Antibody side chains against an Enterobacterales regulatory protein

How does a binder cover a surface where lysines and arginines sit among hydrophobic side chains? Burying the greasy groups releases water, but burying the charges is costly unless they find partners. A regulatory protein from Enterobacterales poses this problem to an antibody Fv. Every structure and binding effect described here is a computational prediction, not a measurement.

Target sequence: METIRKILTRQEVKNILRIKADSSLQDMINAGKFPKGFKIGLRRVGWYEDEVLAWLKEREEEARGTAA

Starting antibody: VH: QVQLVQSGAEVKKPGASVKVSCKASGYNITYHDMHWVRQAPGQGLEWMGWIDPYNGDTNYAQKVQGRVTMTADTSTSTAYMDLRSLRSDDTAVYYCARWRIDGDDSVWGQGTTVTVSS VL: DIVMTQTPLSLSVTPGQPASISCKSSQSVVEPHGVNLLYWYLQKPGQPPQLLIYEASNRASGVPDRFSGSGSGTDFTLKISRVEAEDVGIYYCMQDNGDSGTFGQGTKVEIK

Computed backbone of the complex, before any changes:
């Protein structure tokens, strides 16, 4: 059976990133520091979980000095 | 408080263009898409499209594709809808609206009446 | 594209009596997380539309509890338990699943 890629909601992304405010996440997106979501409705956006987790892993490696 | 204030009524001839403005206050317009909806006299609501004011991305309803251009100027917090090659059936009240992502809120402008007549 | 059909198109209601409006979509409006992307609006005379119900069943901020939404998939209902004079206007359902939005044709509610 093919694995279906999980789509995360904005709230699920905020939970994974441990961000409380919508504006904090939107500022990261606008600054190019976090990928822009894709529309799943005119008032809802989604992100592929695998891409969010990969992004987080890359940032963690940079913060731990593997990029420094 | 969030407000959307639209430009005044317009009277146009067939073949002309109209540009309606929508000035936002009370929030940062780069955080939310701006939607445009129109309503012909005595008729229902018709969604026309949206613009992302941050990067200029747009998506237009099929019925107006090719005749509409939506833009935004973040320095003035103003969105614009430009409709070209006007026809009599474009006579309508045009609304801008901000619909919050994952939210329970919908803010609309007061509407702009556009009348297309010969 | 998705067609939204409202019934009835017009209601004449004695104050204090209930009202019920049906909205049917030609396709499911359920997004991948099981949320019904269905919205109800009231447009009072001379005013822009105002949001009543979001995501099929949730009242928007400031909306009285006499308004309730229900349904899923393709069949949705707005109920007003006791119609008041301020409830007069045209009610629209709207779906916005995917990258476009569609309104129903509207239901005019009048006081008898």
């Amino acid at each position: 059976m093919e694995t279906i890629r999980k789509i995360l909601t904005r709230q699920e992304v905020k939970n994974i990133l441990r961000i409380k405010a919508d504006s904090s996440l939107q500022d990261m997106i606008n600054a190019g520091k976090f990928p822009k979501g894709f529309k799943i409705g005119l008032r809802r956006v989604g992100w592929y979980e695998d891409e969010v987790l990969a992004w987080l892993k890359e940032r963690e490696e940079e913060a731990r000095g593997t990029a420094a | 408080q969030v407000q959307l204030v639209q430009s005044g009524a317009e009277v146009k001839k067939p073949g002309a263009s109209v540009k309606v403005s929508c000035k936002a206050s009370g929030y940062n317009i780069t955080y939310h898409d701006m939607h445009w909806v129109r309503q012909a006299p005595g008729q229902g609501l018709e969604w026309m499209g949206w613009i992302d004011p941050y990067n200029g991305d747009t998506n237009y309803a099929q019925k107006v594709q090719g005749r509409v251009t939506m833009t935004a100027d973040t320095s003035t917090s103003t969105a614009y809808m430009d409709l070209r090659s006007l026809r009599s059936d474009d006579t309508a009240v045009y609304y801008c609206a901000r619909w919050r992502i994952d939210g329970d809120d919908s803010v609309w402008g007061q509407g702009t009446t556009v009348t297309v007549s010969s | 594209d998705i067609v939204m059909t409202q019934t009835p198109l017009s209601l004449s209601v004695t104050p204090g009596q209930p009202a019920s409006i049906s909205c049917k979509s030609s396709q499911s409006v359920v997004e991948p997380h099981g949320v019904n992307l269905l919205y109800w609006y009231l447009q009072k005379p001379g005013q822009p539309p105002q949001l009543l119900i979001y995501e099929a069943s949730n009242r928007a901020s400031g909306v009285p509890d006499r308004f309730s939404g229900s349904g899923s998939g393709t069949d949705f209902t707005l109920k007003i338990s006791r119609v008041e004079a301020e409830d007069v206007g045209i009610y629209y359902c709207m779906q916005d699943n995917g990258d476009s939005g569609t309104f129903g044709q509207g239901t005019k509610v009048e006081i008898k």

H: and L: mark the antibody's heavy and light chains, and target residues have no prefix. Numbering is sequential along each chain. Each mutant is compared with the parent sequence, the best design up to that point.

What happens with H:Y54->N in CDR-H2 and L:D96->E in CDR-L3? The mutant underperforms in silico. In the parent sequence, H:Y54 rests against N30 and hydrogen-bonds to its backbone, while L:D96 pairs with R43 and bonds backbone to backbone with L42. The mutant has no reliable pose, leaving the cause unclear.

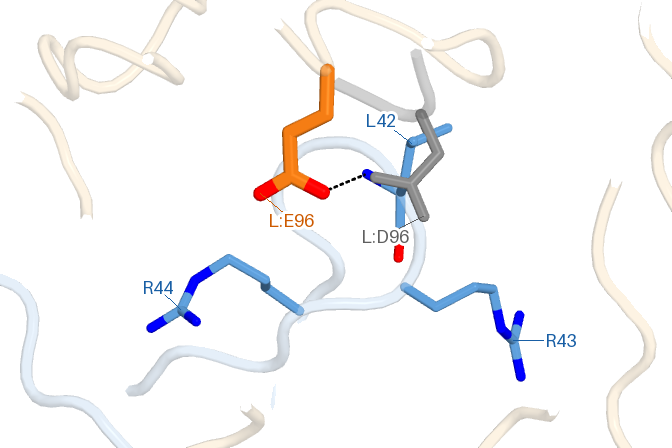
L:D96->E near L42, R43 and R44, with the old side chain gray, the new one orange and target residues blue. The close-ups each come from a single predicted structure, whose polar contacts are dashed; the discussion ignores those that don't recur across predictions.

How do H:Y31->F, H:W99->M and L:S100->Y fare together? Predicted affinity falls sharply, and the pose is uncertain. Phenylalanine lacks the hydroxyl of H:Y31, a CDR-H1 residue that hydrogen-bonds to D27. Methionine replaces the CDR-H3 ring lying against R43, and tyrosine adds bulk where L:S100 grazes L42. Any of these could contribute.

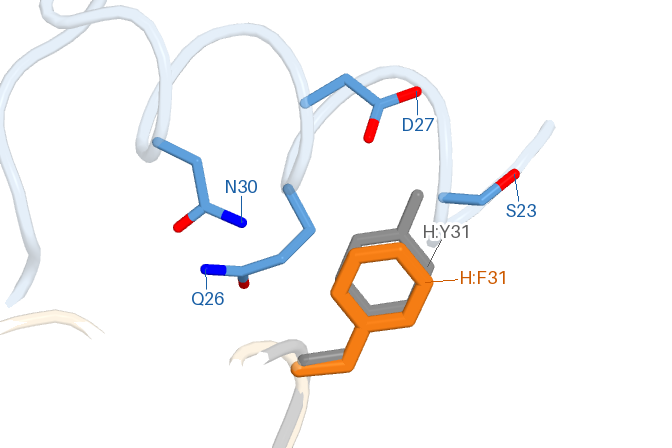
H:Y31->F laid onto the parent pose, with S23, Q26, D27 and N30.

What if CDR-H3 takes H:R100->W, H:I101->W and H:D102->G? The combination is computed to be highly unfavorable, with no dependable pose. Large rings replace H:R100, which skims D22 and R43, and H:I101, which leans on V45. Glycine removes the acid paired with R44 and may loosen the backbone bonded to R43.

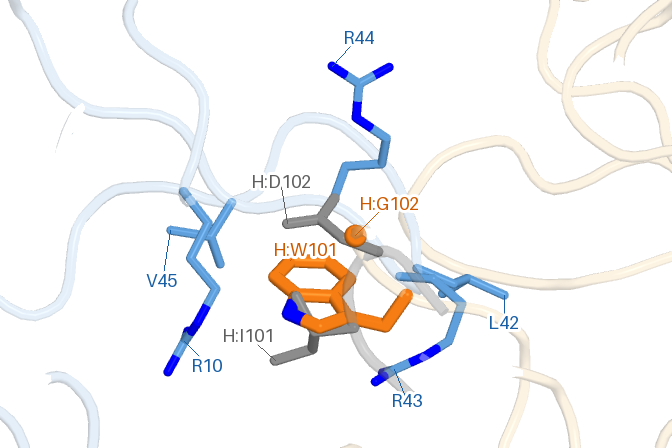
H:I101->W and H:D102->G with R10, L42, R43, R44 and V45.

What follows from H:W50->D, H:Y54->D and L:Y39->W? They are predicted to be very harmful. The original rings lie against K39, N30 and R43, respectively. Stripping aromatic surface from CDR-H2 while enlarging a CDR-L1 ring may spoil the fit, though the mutant cannot be placed with confidence.

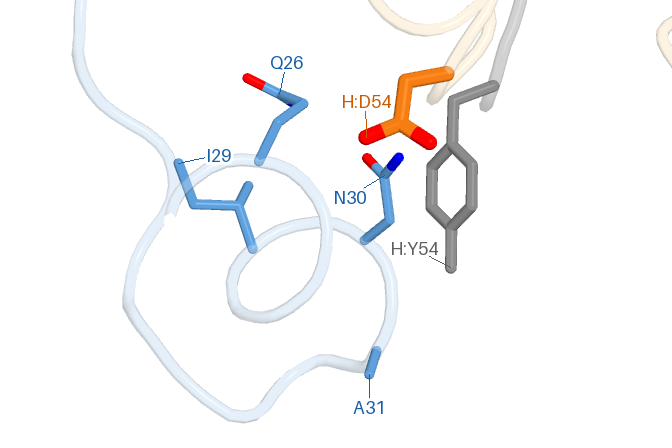
H:Y54->D laid onto the parent pose, with Q26, I29, N30 and A31.

How does a mutant with H:D33->L, L:H33->I and L:N97->H compare? It underperforms badly in silico and has no settled pose. Leucine cannot keep the CDR-H1 salt bridge to K39, and isoleucine lacks the polar ring of L:H33, which hydrogen-bonds to the I7 backbone. L:N97 only brushes I40 and G41, but its share is unknown.

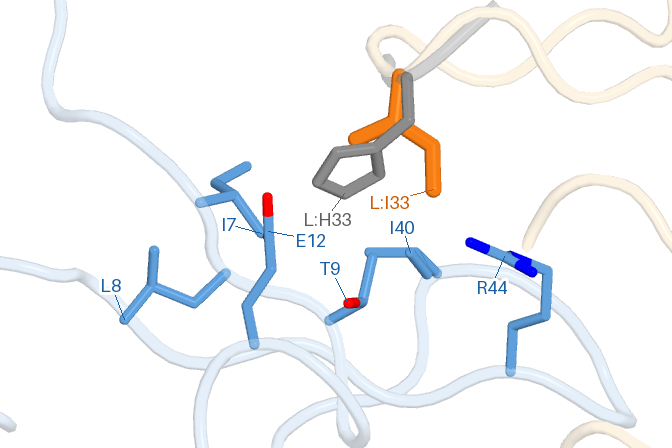
L:H33->I laid onto the parent pose, with I7, L8, T9, E12, I40 and R44.

What does L:N97->L do alone? The modelled interface improves, and the change joins the parent sequence. Both side chains at this CDR-L3 position make only glancing contact with I40 and G41, so the contacts do not explain the gain.

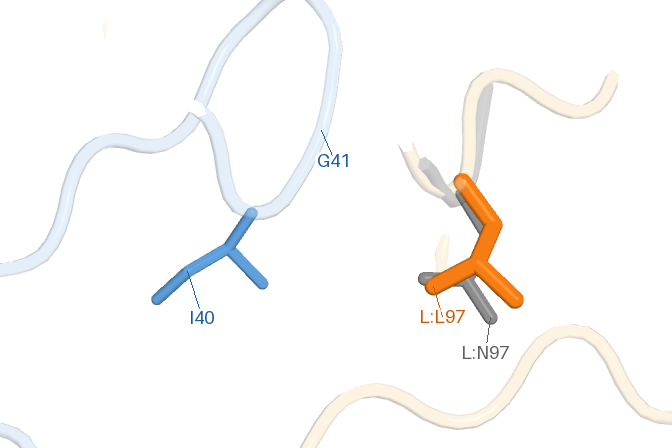
L:N97->L beside I40 and G41.

What about H:W99->Q in CDR-H3? Predicted affinity falls steeply. Tryptophan lies against both L42 and R43, whereas glutamine touches and hydrogen-bonds to R43 but leaves L42. H:Y31 also loses its packing against D27. A new hydrogen bond seems a poor exchange for a broad ring that covers leucine and arginine together.

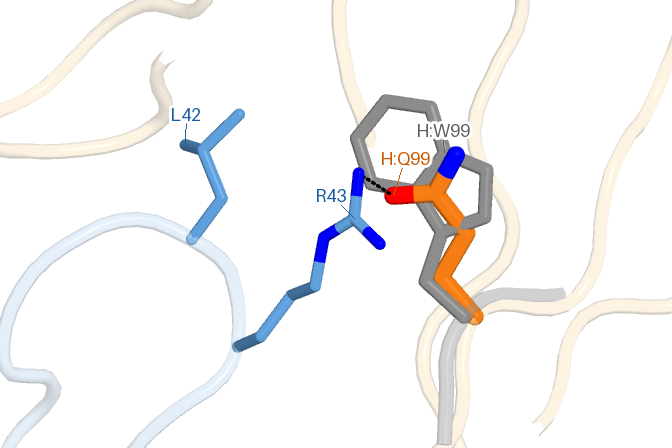
H:W99->Q beside L42 and R43.

What comes of pairing H:R100->K with L:D96->E? This mutant outperforms the parent sequence in silico, and both changes are kept. Lysine, like arginine, hardly reaches R43. Glutamate retains the L42 contacts and the R43 salt bridge, while L:E31 loses contact with I40. The longer acid may reach R43 more comfortably, but neither change is isolated.

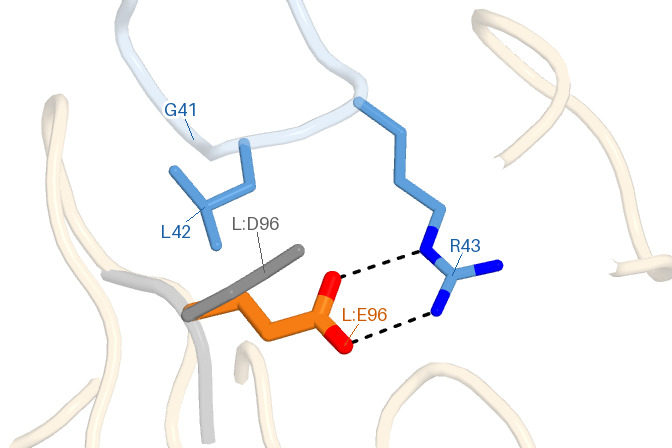
L:D96->E with G41, L42 and R43.

How does the design respond to H:Y31->D and L:G98->S? The modelled interface deteriorates severely, leaving no trustworthy pose. H:Y31 spreads over S23, Q26 and D27, where aspartate would offer less surface and a charge that repels D27. In CDR-L3, L:G98 makes backbone hydrogen bonds with I40 and L42, a close approach that a side chain might disturb.

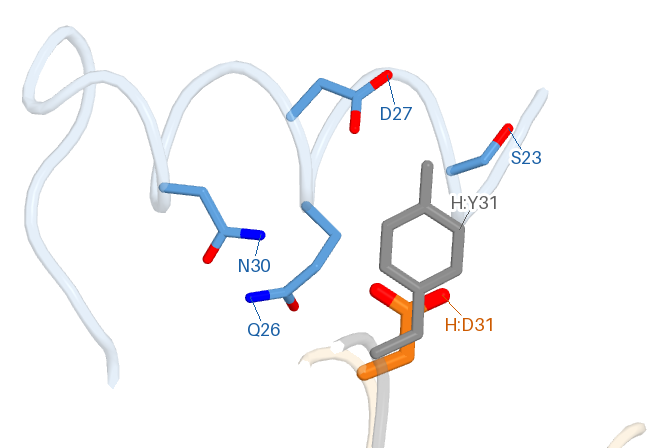
H:Y31->D laid onto the parent pose, with S23, Q26, D27 and N30.

What is the effect of L:H33->L in CDR-L1? It is predicted to be harmless but brings no gain, so the parent sequence stays. Leucine still touches I7, giving up the hydrogen bond to its backbone and the T9 contact, while H:I101 gains contact with V45. That hydrogen bond appears dispensable.

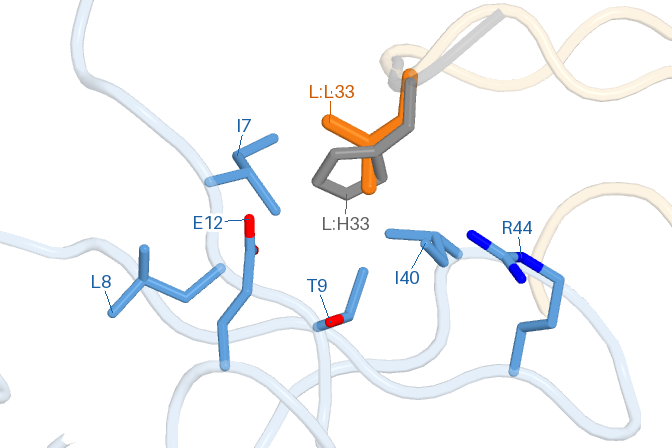
L:H33->L with I7, L8, T9, E12, I40 and R44.

Where do H:I101->P and L:L97->F lead? They are computed to be strongly unfavorable. Proline, like the isoleucine here, touches the target only lightly, and phenylalanine makes no lasting contact. Although L:E31 and L:L37 now meet I40, H:D102 loses its backbone bond to R43, H:W99 leaves L42, and L:P32 leaves I7. Proline may distort CDR-H3, though phenylalanine could share the blame.

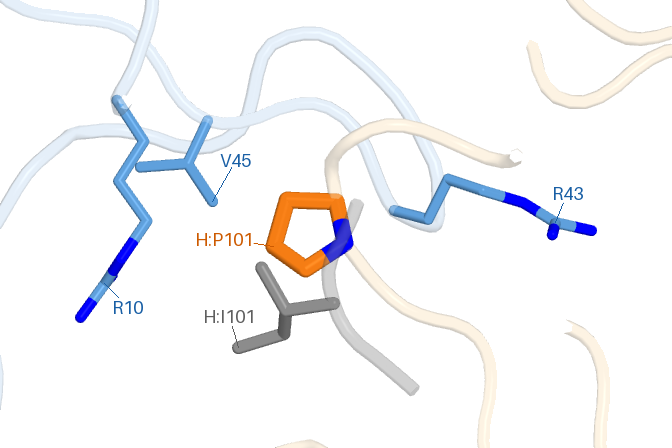
H:I101->P with R10, R43 and V45.

What results from H:D33->K with L:E31->D? Predicted affinity falls a long way, and no convincing pose emerges. Lysine puts a positive charge where an acid paired with K39, making repulsion a plausible cause. The accompanying change shortens the CDR-L1 acid facing R44 but preserves its charge.

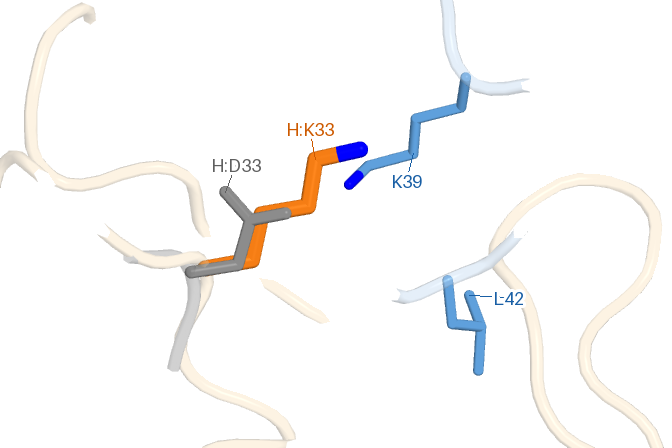
H:D33->K laid onto the parent pose, with K39 and L42.

How do H:G103->S, H:S106->D and L:E31->D perform? Together they are predicted to be helpful, and all are carried forward. In CDR-H3, H:D106 turns a faint contact with R43 into a salt bridge, while H:S103 stays marginal. L:D31 keeps the bridge to R44. Nearby, L:H33 gains a hydrogen bond to R44 and H:I101 settles against R43, though H:W47 leaves L42. Fuller pairing of the arginines may explain the gain.

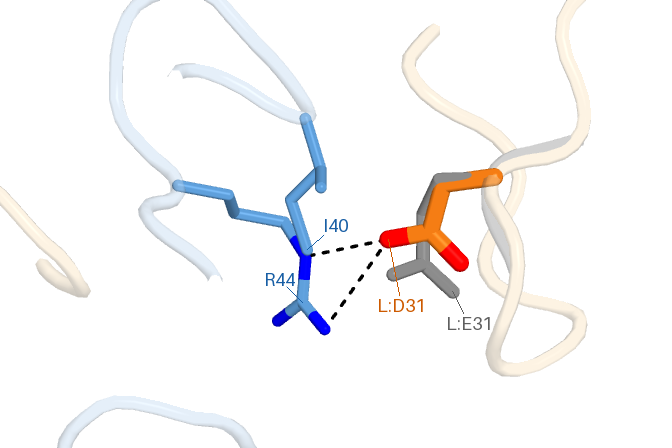
L:E31->D beside I40 and R44.

What if H:Y54->A, H:D102->Q and L:S100->E are combined? Predicted affinity is about level, and the changes are not kept. Alanine gives up most contact with N30, perhaps offset by a new hydrogen bond from the H:T30 backbone. Glutamine preserves the main-chain bond to R43, which needs no acid, and L:E100 remains at the fringe of L42.

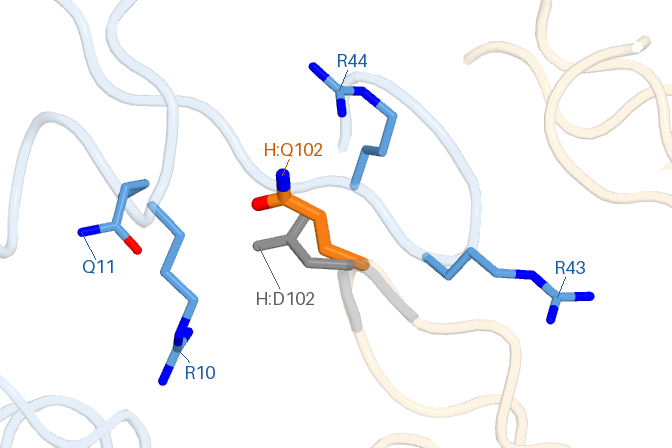
H:D102->Q with R10, Q11, R43 and R44.

What do L:L37->W and L:E96->M bring? The modelled interface deteriorates. Tryptophan extends the CDR-L1 contact from R44 to G41 and R43. Methionine keeps the L42 contacts but touches R43 without balancing its charge. L:D31 also loses its bridge to R44, although H:D102 gains one. The added packing apparently fails to repay the disrupted charge pairing.

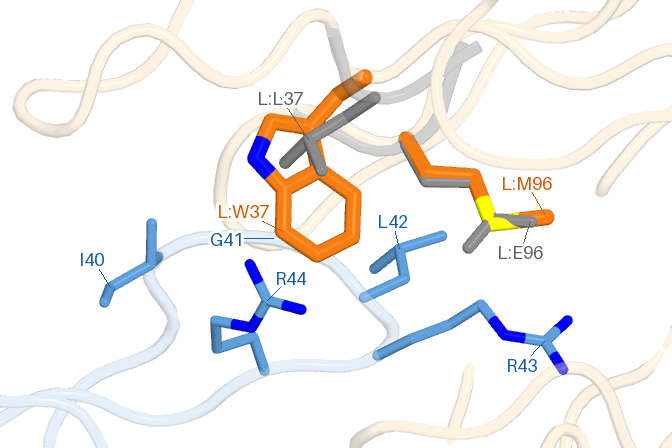
L:L37->W and L:E96->M with I40, G41, L42, R43 and R44.

How does H:K100->D in CDR-H3 turn out? It is computed to be unfavorable. Neither side chain does more than graze R43, while H:W47 regains L42 and H:D102 pairs with R44. These contacts do not account for the decline.

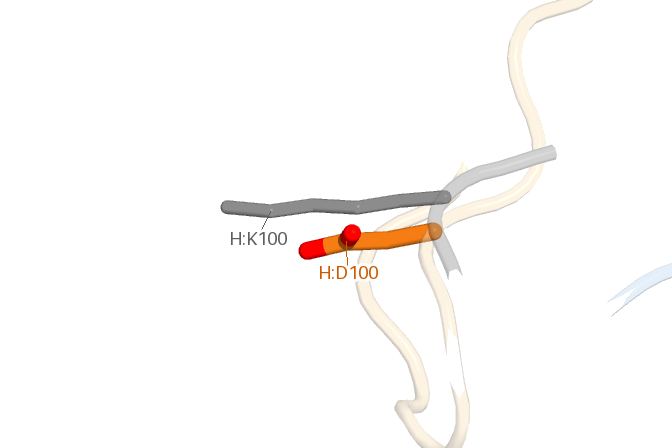
H:K100->D, with no target residue near enough to be drawn.

What does L:D31->Y do in CDR-L1? The mutant underperforms in silico. Tyrosine lies against I40 instead of pairing with R44. H:D102 picks up that arginine, but contacts from H:T30 to N30, H:I101 to R10 and L:P32 to I7 disappear. An acid seems to suit this position better than a ring.

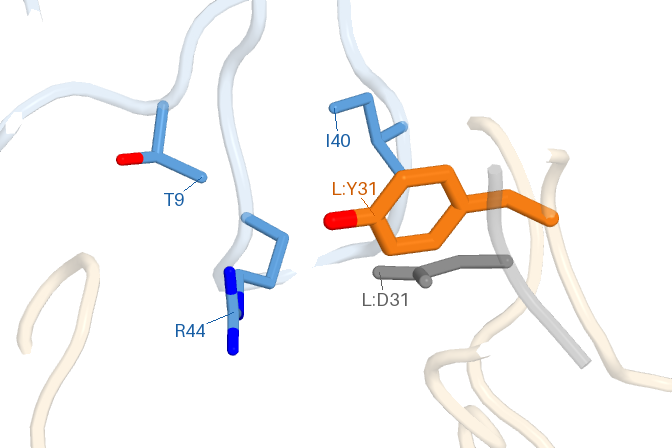
L:D31->Y with T9, I40 and R44.

The best design carries H:R100->K, H:G103->S, H:S106->D, L:E31->D, L:D96->E and L:N97->L. It far outperforms the starting antibody in silico, and its interface is modelled with confidence.

Best sequence: VH: QVQLVQSGAEVKKPGASVKVSCKASGYNITYHDMHWVRQAPGQGLEWMGWIDPYNGDTNYAQKVQGRVTMTADTSTSTAYMDLRSLRSDDTAVYYCARWKIDSDDDVWGQGTTVTVSS VL: DIVMTQTPLSLSVTPGQPASISCKSSQSVVDPHGVNLLYWYLQKPGQPPQLLIYEASNRASGVPDRFSGSGSGTDFTLKISRVEAEDVGIYYCMQELGDSGTFGQGTKVEIK

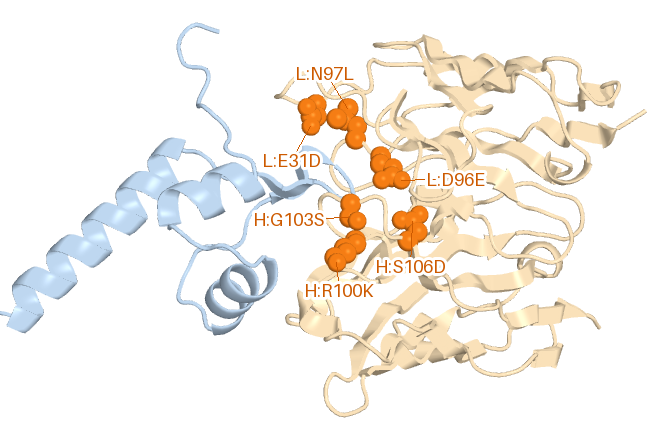
The whole final complex, with the target pale blue, the antibody pale orange and side chains that differ from the start as orange spheres.

The predictions favor acids placed directly against the target's positive charges: H:D33 at K39, L:E96 and H:D106 at R43, and L:D31 at R44. H:D52 and H:D57 at K36 and L:E55 at R44 follow the same pattern, though they are never varied. The favored design also keeps aromatic surface at H:Y31, H:W50, L:Y39 and, with the most direct evidence, H:W99. Leucine is preferred at L:97, and backbone hydrogen bonds from L:E96, L:G98 and H:D102 hold the stretch from I40 to R43.

The predictions disfavor shrinking H:W99, trading the acids at H:33, L:31 or L:96 for hydrophobic groups, and adding an acid without a partner, as at H:100. Bulk or proline at H:101 and a side chain at L:98 also look risky, although each appears only alongside other changes.